# Reshaping a nanobody against a Fluviicola DUF4625 protein

The target is a DUF4625 domain-containing protein from Fluviicola, possibly just one domain of it.

Target sequence: MNKMVRKIGFMSVIAVLLVMGSCKKKDPSILKVFVRSANNELVNNAKVILIADVDSEPATPAYVDTVQSNSSGFATFDMQEFFDLLGKKETTGYFDVLVKKDTSEGSGYIRCRAHITNVITINLN

Starting nanobody: EVQLVESGGGLVQPGGSLRLSCAASGVTFSANEMGWFRQAPGKGREFVATHLLVDDFYRTNYADSVKGRFTISRDNAGNSVYLQMNSLRAEDTAVYYCLFRRLRTPSLTESGDYWGQGTQVTVSS

Predicted structure:
Amino acid sequence: MNKMVRKIGFMSVIAVLLVMGSCKKKDPSILKVFVRSANNELVNNAKVILIADVDSEPATPAYVDTVQSNSSGFATFDMQEFFDLLGKKETTGYFDVLVKKDTSEGSGYIRCRAHITNVITINLN
Amino acid sequence: EVQLVESGGGLVQPGGSLRLSCAASGVTFSANEMGWFRQAPGKGREFVATHLLVDDFYRTNYADSVKGRFTISRDNAGNSVYLQMNSLRAEDTAVYYCLFRRLRTPSLTESGDYWGQGTQVTVSS
């Protein structure tokens, strides 16, 4: 009686837990932009502008966002809304990244993918 | 509500010049794209030039057919866009439409395109 009840209970509990815990959240879609000076130092409070490349292949839907770099020298873009526009068939977008701080500027280009942390470093002149 | 007023079209000989103007009113968006598309009789509307404005950053784009001949610019307030057309050719004959495009951002999930009434450009001997 105890052996059979324990085995049945154990399997029932495992099955219930697996069913109840089967939801997986996808990783967030993030772009992190590090900003470095001409002296290779991380830069606080730089203006970082993200611009979709509508002429990319495949084309990236028009989208723009602006974020300031923080005291650790990077700007973080939440890309979830952009990737929601693409639907589930499309998982990449192409962006120009522009940075301004005082009289210094820098630029870069990145292919962003959904559900990962995309990273780029922009060097100011 | 966005209102667009185009001007500057007309009749000109091949090799001549025209300057198109488009004034936008009823706009307060900090991120927009303005520009020019054209439509010849019996054809679809085709891209000519755009001017992207985000705060104090700008970027211009041109169709290959007009590069080096046409120049797009904005006034200091950013509410008007200009198209300087030089070295005009018969194939530039079209109705030129001003575009104002409100860009998607994290806080604004809908884009919007606004079109002017068009101004006729005719290049003929």

Numbering is sequential along each chain, not by an antibody scheme. The site is mostly a strand surface: target Ile49, Ile51, Tyr63, Val64 and Leu98 offer nonpolar area, Lys47, Asp65, Asp96 and Lys100 supply charge, and helical Glu81 and Leu85 lie alongside. The nanobody's CDR2 covers the Ile49 side, while CDR3 runs along target residues 63 to 65.

Every structure and binding outcome here is a computed prediction, not a measurement. Each step makes its replacements on the best design so far, the baseline.

## 1. P106Y+T109K

In CDR3, Pro106 rests against target Tyr63 and Asp65, while Thr109 only grazes target Glu81. The P106Y+T109K mutation is predicted to compromise affinity. The variant has no reliable pose to interpret, though proline restricts the backbone and losing it may loosen the loop. The starting design remains the baseline.

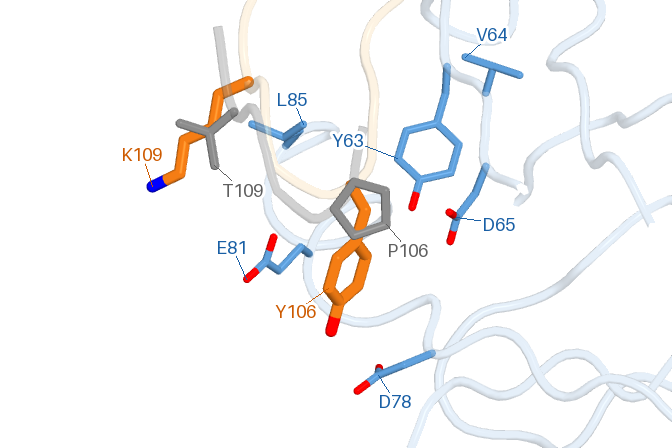
P106Y+T109K near target Tyr63, Asp65 and Glu81, with old side chains gray, new ones orange and target residues blue. Dashes in these pictures mark polar contacts in a single prediction; some don't hold up in repeat predictions, and the text doesn't count them.

## 2. L103K+P106R

Both replacements put positive charge into CDR3, where Leu103 touches target Val64 and Pro106 meets target Tyr63 and Asp65. In silico, the pair should lower affinity. Again no dependable pose emerges. Arginine might seem a natural partner for aspartate, but any benefit is plausibly outweighed by giving up two nonpolar side chains.

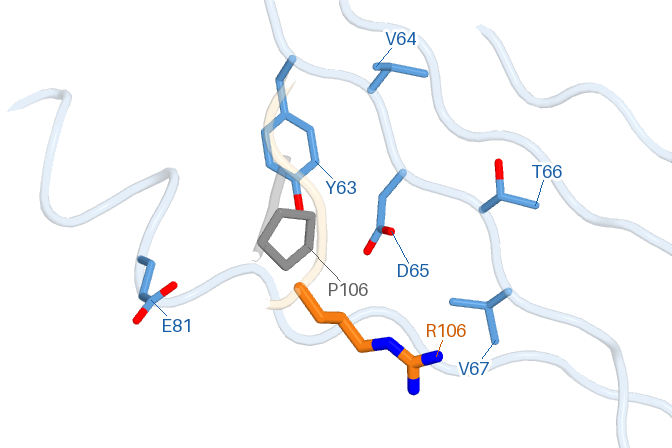
P106R with target Tyr63, Val64, Asp65 and Glu81.

## 3. V54A+T105Y

The binder's Val54, in CDR2, lies against target Ile49 and Val64; Thr105, in CDR3, brushes target Tyr63, Val64 and Glu81. V54A+T105Y is expected to make the nanobody bind worse. Its placement is uncertain. Alanine may leave a hydrophobic gap, or tyrosine may crowd the loop.

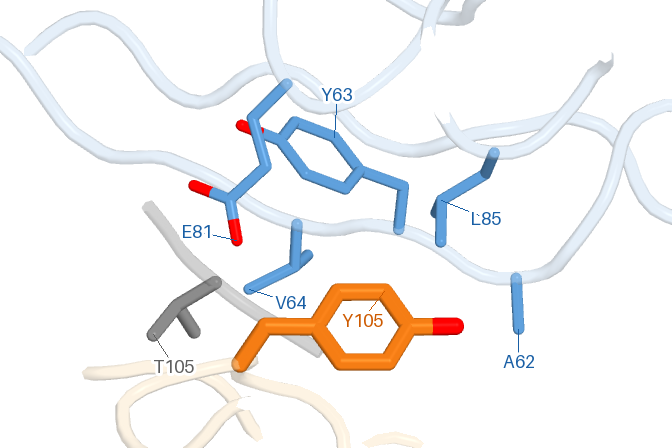
T105Y, laid onto the earlier design's pose, near target Tyr63, Val64 and Glu81.

## 4. R104M+P106N

Binder Arg104 hydrogen-bonds backbone to backbone with target Val64 and leans on target Leu85, close to where Pro106 meets target Tyr63 and Asp65. Relative to the baseline, R104M+P106N gives a poorer predicted binder, with no trustworthy pose. Methionine could make the same backbone bond, so I suspect the loss of the arginine side chain or of proline's rigidity.

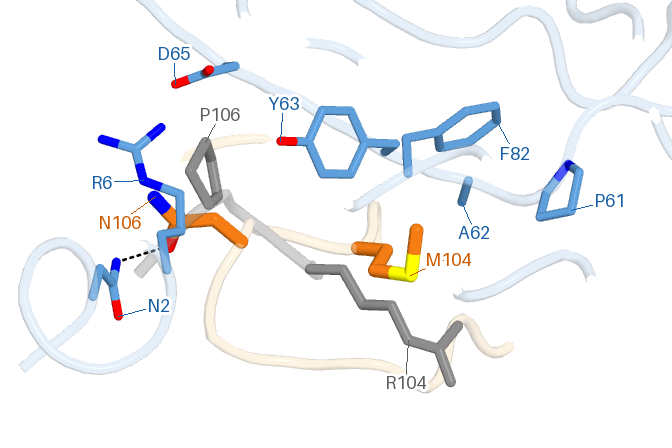
R104M+P106N with target Ala62, Tyr63, Asp65 and Phe82.

## 5. F57Y+L108V

Phe57, in CDR2, covers target Ile49 and Leu98, whereas Leu108, in CDR3, hardly reaches target Glu81. Modelling F57Y+L108V suggests essentially unchanged binding. Tyr57 keeps the same partners and Val108 has no persistent contact. The ring apparently does the work, with room for a hydroxyl. Neither replacement is carried forward.

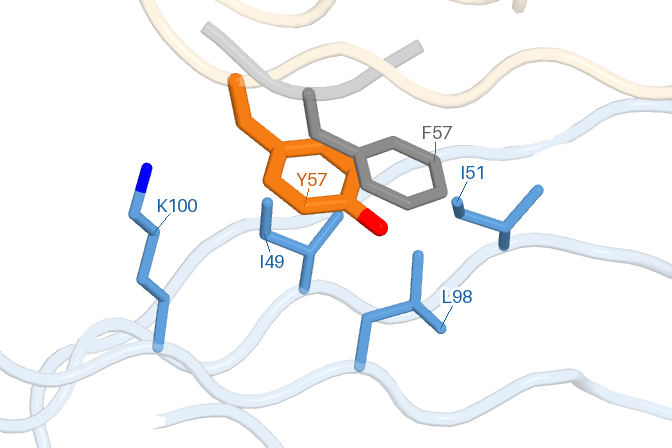
F57Y with target Ile49, Ile51, Leu98 and Lys100.

## 6. L103Y+E110V

Both positions are in CDR3: Leu103 touches target Val64, and Glu110 has no lasting contact. Compared with the baseline, L103Y+E110V produces much tighter predicted binding, and it becomes the new baseline.

Tyr103 spreads across target Val54, Ala62, Tyr63 and Val64. Binder Arg101 now rests on target Ala62, and binder Arg104 adds a backbone hydrogen bond to that residue, although binder Asp56 loses its salt bridge to target Lys100. The broad ring probably fills a surface that leucine only partly covered, seating CDR3 along the strand. Val110 stays off the target, but could contribute indirectly.

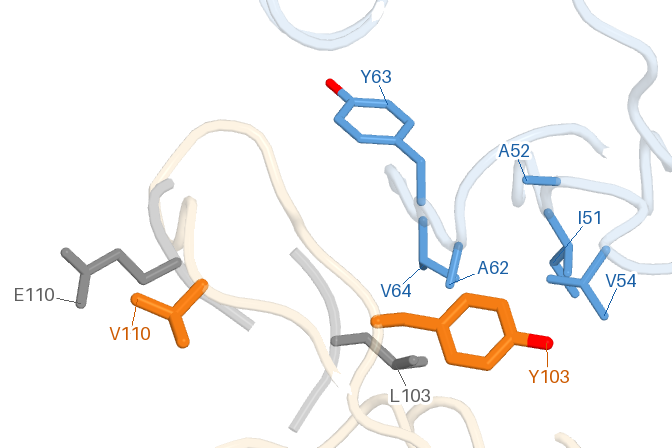
L103Y+E110V with target Val54, Ala62, Tyr63 and Val64.

## 7. P106W+T109M

Large hydrophobic side chains replace Pro106, which sits on target Tyr63 and Asp65, and Thr109, which skims target Glu81. The mutation severely compromises predicted affinity.

Trp106 only grazes its surroundings, and binder Val54 loses target Val64. Met109 does settle against target Tyr63, Glu81 and Leu85, and binder Arg104 gains contacts with target Ala62 and Tyr63. These additions apparently cannot make up for the close fit that is lost.

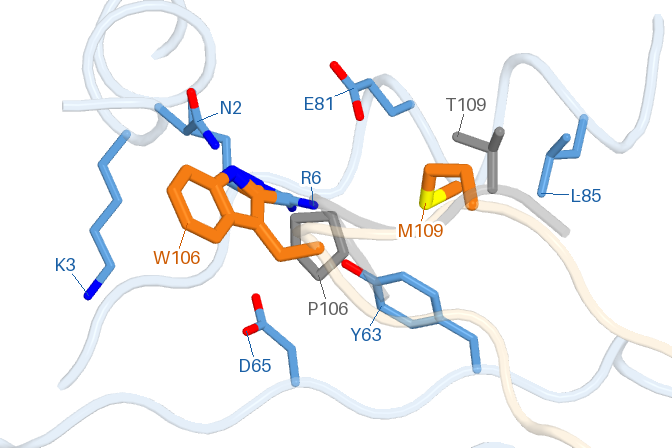
P106W+T109M with target Tyr63, Asp65, Glu81 and Leu85.

## 8. A31P+S111G

Ala31, in CDR1, touches target Val64, while Ser111, in CDR3, makes no steady contact. In silico, A31P+S111G should raise affinity, and both replacements join the baseline. Pro31 still lies on target Val64 and Gly111 stays clear, so the contacts do not explain the gain. Proline may stiffen CDR1, or glycine may ease a turn in CDR3.

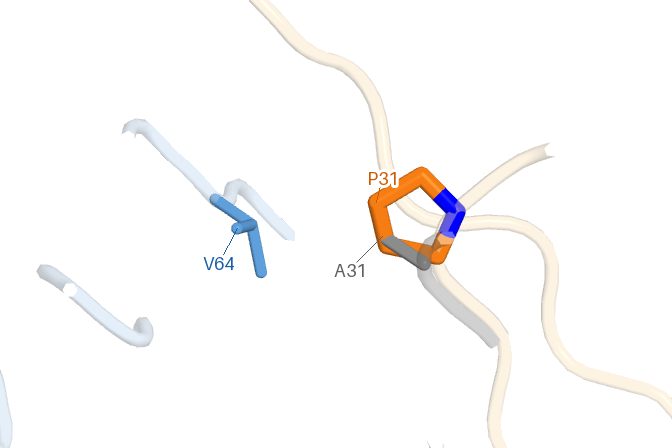
A31P beside target Val64.

## 9. R59I+R101K

In CDR2, Arg59 forms a salt bridge with target Asp96; in CDR3, Arg101 lies against target Val54 and Ala62. R59I+R101K is expected to make the nanobody bind worse. Lys101 keeps both partners, while Ile59 exchanges the salt bridge for contact with target Leu98. The missing charge pair is the likelier cost, though lysine may be an imperfect substitute too.

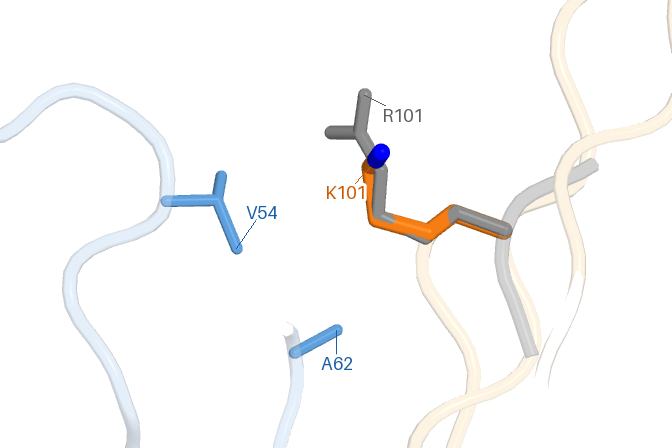
R101K with target Val54 and Ala62.

## 10. E33P+Y103R

Glu33, in CDR1, just reaches target Val54, and binder Tyr103 covers target Ala62, Tyr63 and Val64. Relative to the baseline, E33P+Y103R yields a far poorer predicted binder, whose pose is unreliable. A flexible, charged arginine is probably a poor stand-in for a ring on this largely nonpolar patch, and proline could also distort CDR1.

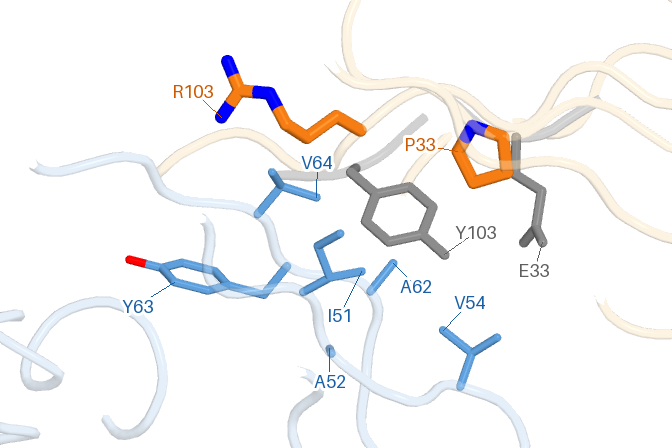
E33P+Y103R with target Val54, Ala62, Tyr63 and Val64.

## 11. D55H+F57S

In the current baseline's CDR2, Asp55 only brushes target Lys47, while Phe57 spans target Ile49, Ile51 and Leu98. Modelling D55H+F57S suggests poorer binding. His55 grazes target Thr66, and Ser57 has only glancing contact with target Lys47, Ile49 and Lys100. Binder Arg59 presses closer to target Asp96, but this seems insufficient to offset uncovering the hydrophobic patch and removing an acid near the lysines.

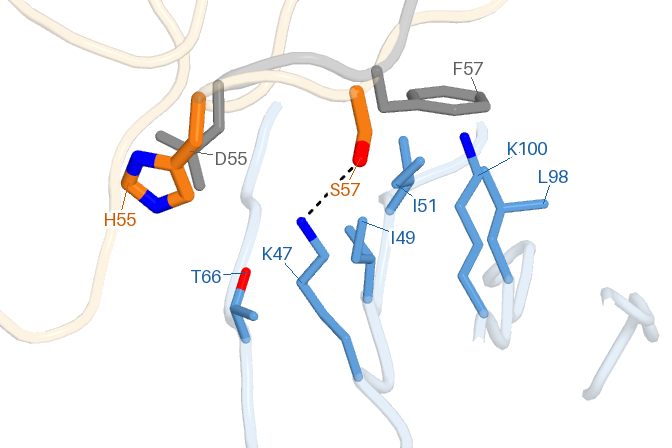
D55H+F57S with target Lys47, Ile49, Ile51, Thr66 and Leu98.

## 12. Y58T+T109P

Tyr58, in CDR2, has no consistent target contact, and binder Thr109 skims target Glu81. Compared with the baseline, Y58T+T109P produces about equivalent predicted binding. Thr58 and Pro109 remain just as peripheral, which probably explains the tolerance. Elsewhere, binder Thr105 gains target Val64 and binder Phe57 loses target Ile49. The baseline is unchanged.

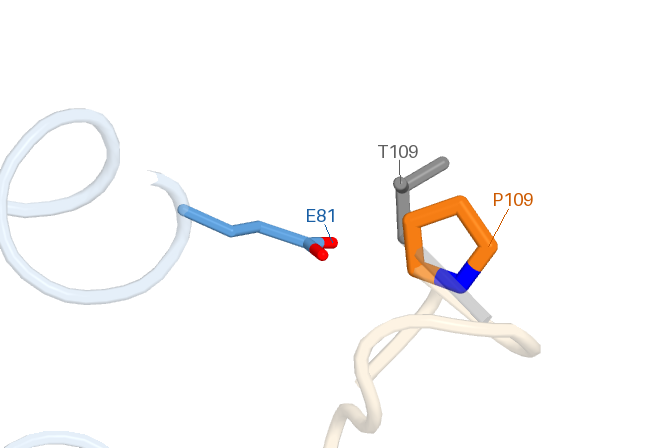
T109P beside target Glu81.

## 13. R101M+T105R

These replacements move a positive charge along CDR3, from Arg101, which rests on target Val54 and Ala62, to the place of Thr105, which brushes target Tyr63 and Val64. The mutation is predicted to compromise affinity sharply.

Met101 has no stable contact. Arg105 lies against target Tyr109 and forms a salt bridge with target Asp96, previously a partner of CDR2. That suggests a displaced binding mode, in which the new charge pair does not repay the lost fit.

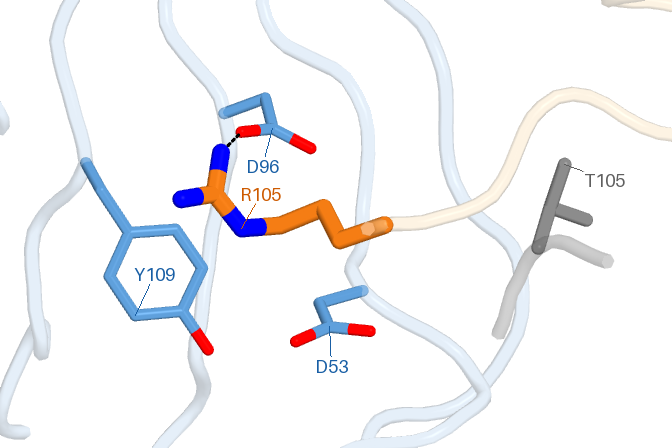
T105R with target Asp53, Asp96 and Tyr109, the old binder laid onto the new pose.

## 14. F57I+P106V

Branched aliphatic residues replace binder Phe57, on target Ile49, Ile51 and Leu98, and binder Pro106, on target Tyr63 and Asp65. In silico, this should lower affinity. Ile57 retains only target Ile49, and Val106 meets target Glu81 in place of proline's partners. Hydrophobicity alone seems inadequate, presumably because the shape of one or both rings matters.

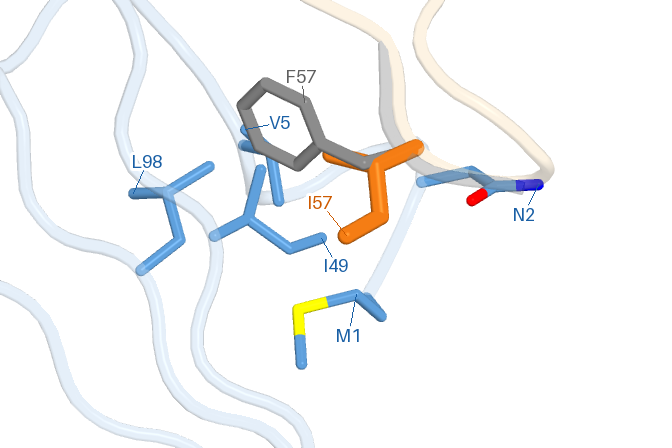
F57I with target Ile49 and Leu98, the old binder laid onto the new pose.

## 15. Y103L+P106V

Binder Tyr103, lying across target Ala62, Tyr63 and Val64, reverts to leucine, and valine replaces Pro106 beside target Tyr63 and Asp65. The pair is expected to make the nanobody bind far worse, and no convincing pose remains. P106V also appears in the milder loss of step 14, which hints that tyrosine matters greatly, although the accompanying replacements differ.

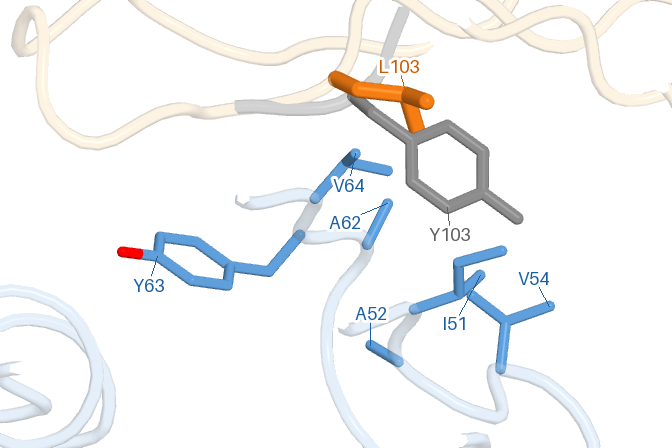
Y103L with target Val54, Ala62, Tyr63 and Val64.

## 16. Y103I+P106G

The same CDR3 residues, which together cover target Ala62 through Asp65, now become isoleucine and glycine. Relative to the baseline, this makes a much poorer predicted binder. The model cannot place it with confidence. Isoleucine lacks tyrosine's flat face, and glycine frees the backbone that proline restrained; either could unseat the loop.

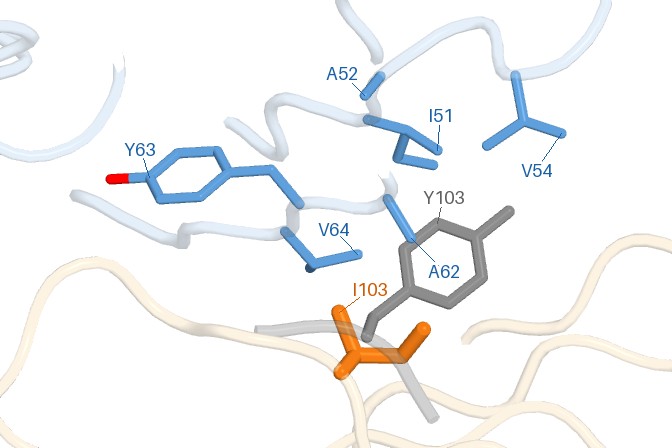
Y103I with target Val54, Ala62, Tyr63 and Val64.

## 17. R101N+Y103W

Binder Arg101 contacts target Val54 and Ala62, and neighbouring Tyr103 covers target Ala62, Tyr63 and Val64. Modelling R101N+Y103W suggests far poorer binding, with no well-defined pose. Tryptophan preserves aromatic character but may be too bulky, while asparagine lacks arginine's reach and charge. With both changed, tryptophan itself cannot be judged.

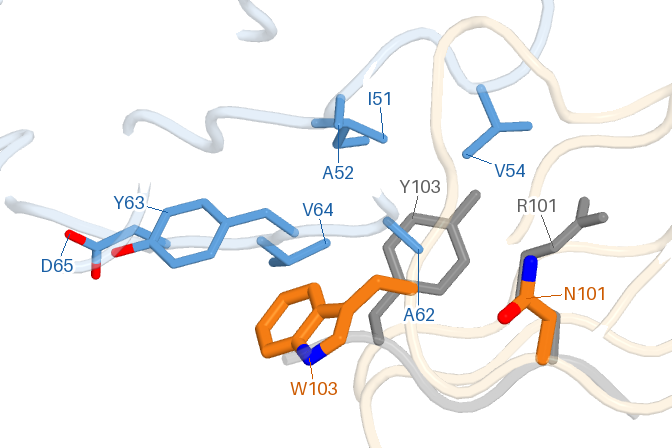
R101N+Y103W, laid onto the earlier design's pose, near target Val54, Ala62, Tyr63 and Val64.

## 18. Y103R+P106K

Basic residues replace binder Tyr103, on target Ala62, Tyr63 and Val64, and binder Pro106, on target Tyr63 and Asp65. Compared with the baseline, they produce much looser predicted binding.

Arg103 keeps target Ala62 and Val64 and hydrogen-bonds to the backbone of target Ala52. Lys106 touches target Asp65 and bonds to the backbone of target Asp78, and binder Val54 regains target Ile49. However, neither new residue holds target Tyr63, and binder Arg104 loses its backbone bond to target Ala62. Flexible polar contacts appear to be a poor exchange for close pairing with this strand.

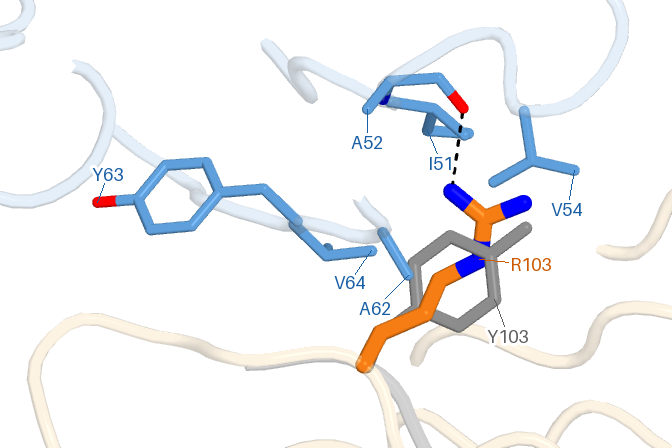
Y103R with target Ala52, Ala62, Tyr63 and Val64.

## What this target wants from a binder

The best design is the one from step 8, carrying A31P+L103Y+E110V+S111G. It is predicted to bind far better than the starting nanobody, with a confidently modelled interface.

Final sequence: EVQLVESGGGLVQPGGSLRLSCAASGVTFSPNEMGWFRQAPGKGREFVATHLLVDDFYRTNYADSVKGRFTISRDNAGNSVYLQMNSLRAEDTAVYYCLFRRYRTPSLTVGGDYWGQGTQVTVSS

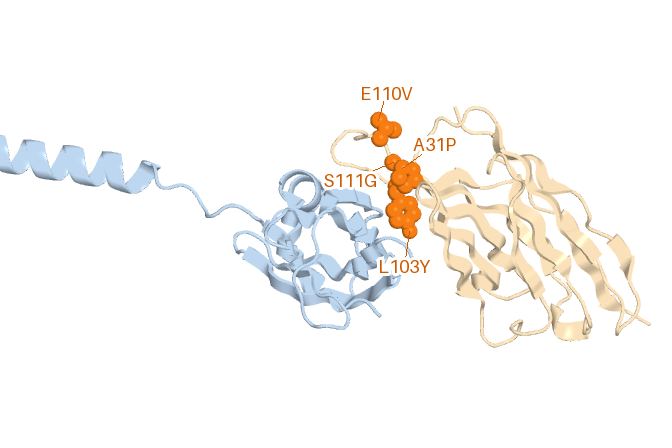
The final complex, with the target pale blue, the binder pale orange and side chains that differ from the start as orange spheres.

Because replacements come in pairs, preferences at single positions are inferences. The predictions favor a CDR3 laid closely along target Ala62 to Asp65. Binder Tyr103 supplies a broad ring, Arg101 a long side chain over target Val54 and Ala62, and Arg104 backbone bonds to target Ala62 and Val64. Compact, rigid Pro106 fits against target Tyr63 and Asp65, and every variant that replaces it fares worse.

In CDR2, they favor phenylalanine or tyrosine at 57 over the patch around target Ile49 and Leu98, supported by nonpolar Leu52 and Val54. The best design flanks this patch with complementary charges, binder Asp56 to target Lys47 and binder Arg59 to target Asp96. In CDR1, Pro31 adds a small nonpolar contact with target Val64. Binder positions 58 and 108 look more forgiving, and 109 accepts proline.

The predictions argue against charged or aliphatic substitutes for binder Tyr103, removing the ring at 57, and giving up Pro106 or Arg101. New salt bridges and hydrogen bonds appear to be worth little here when they cost the snug fit along the target's strand.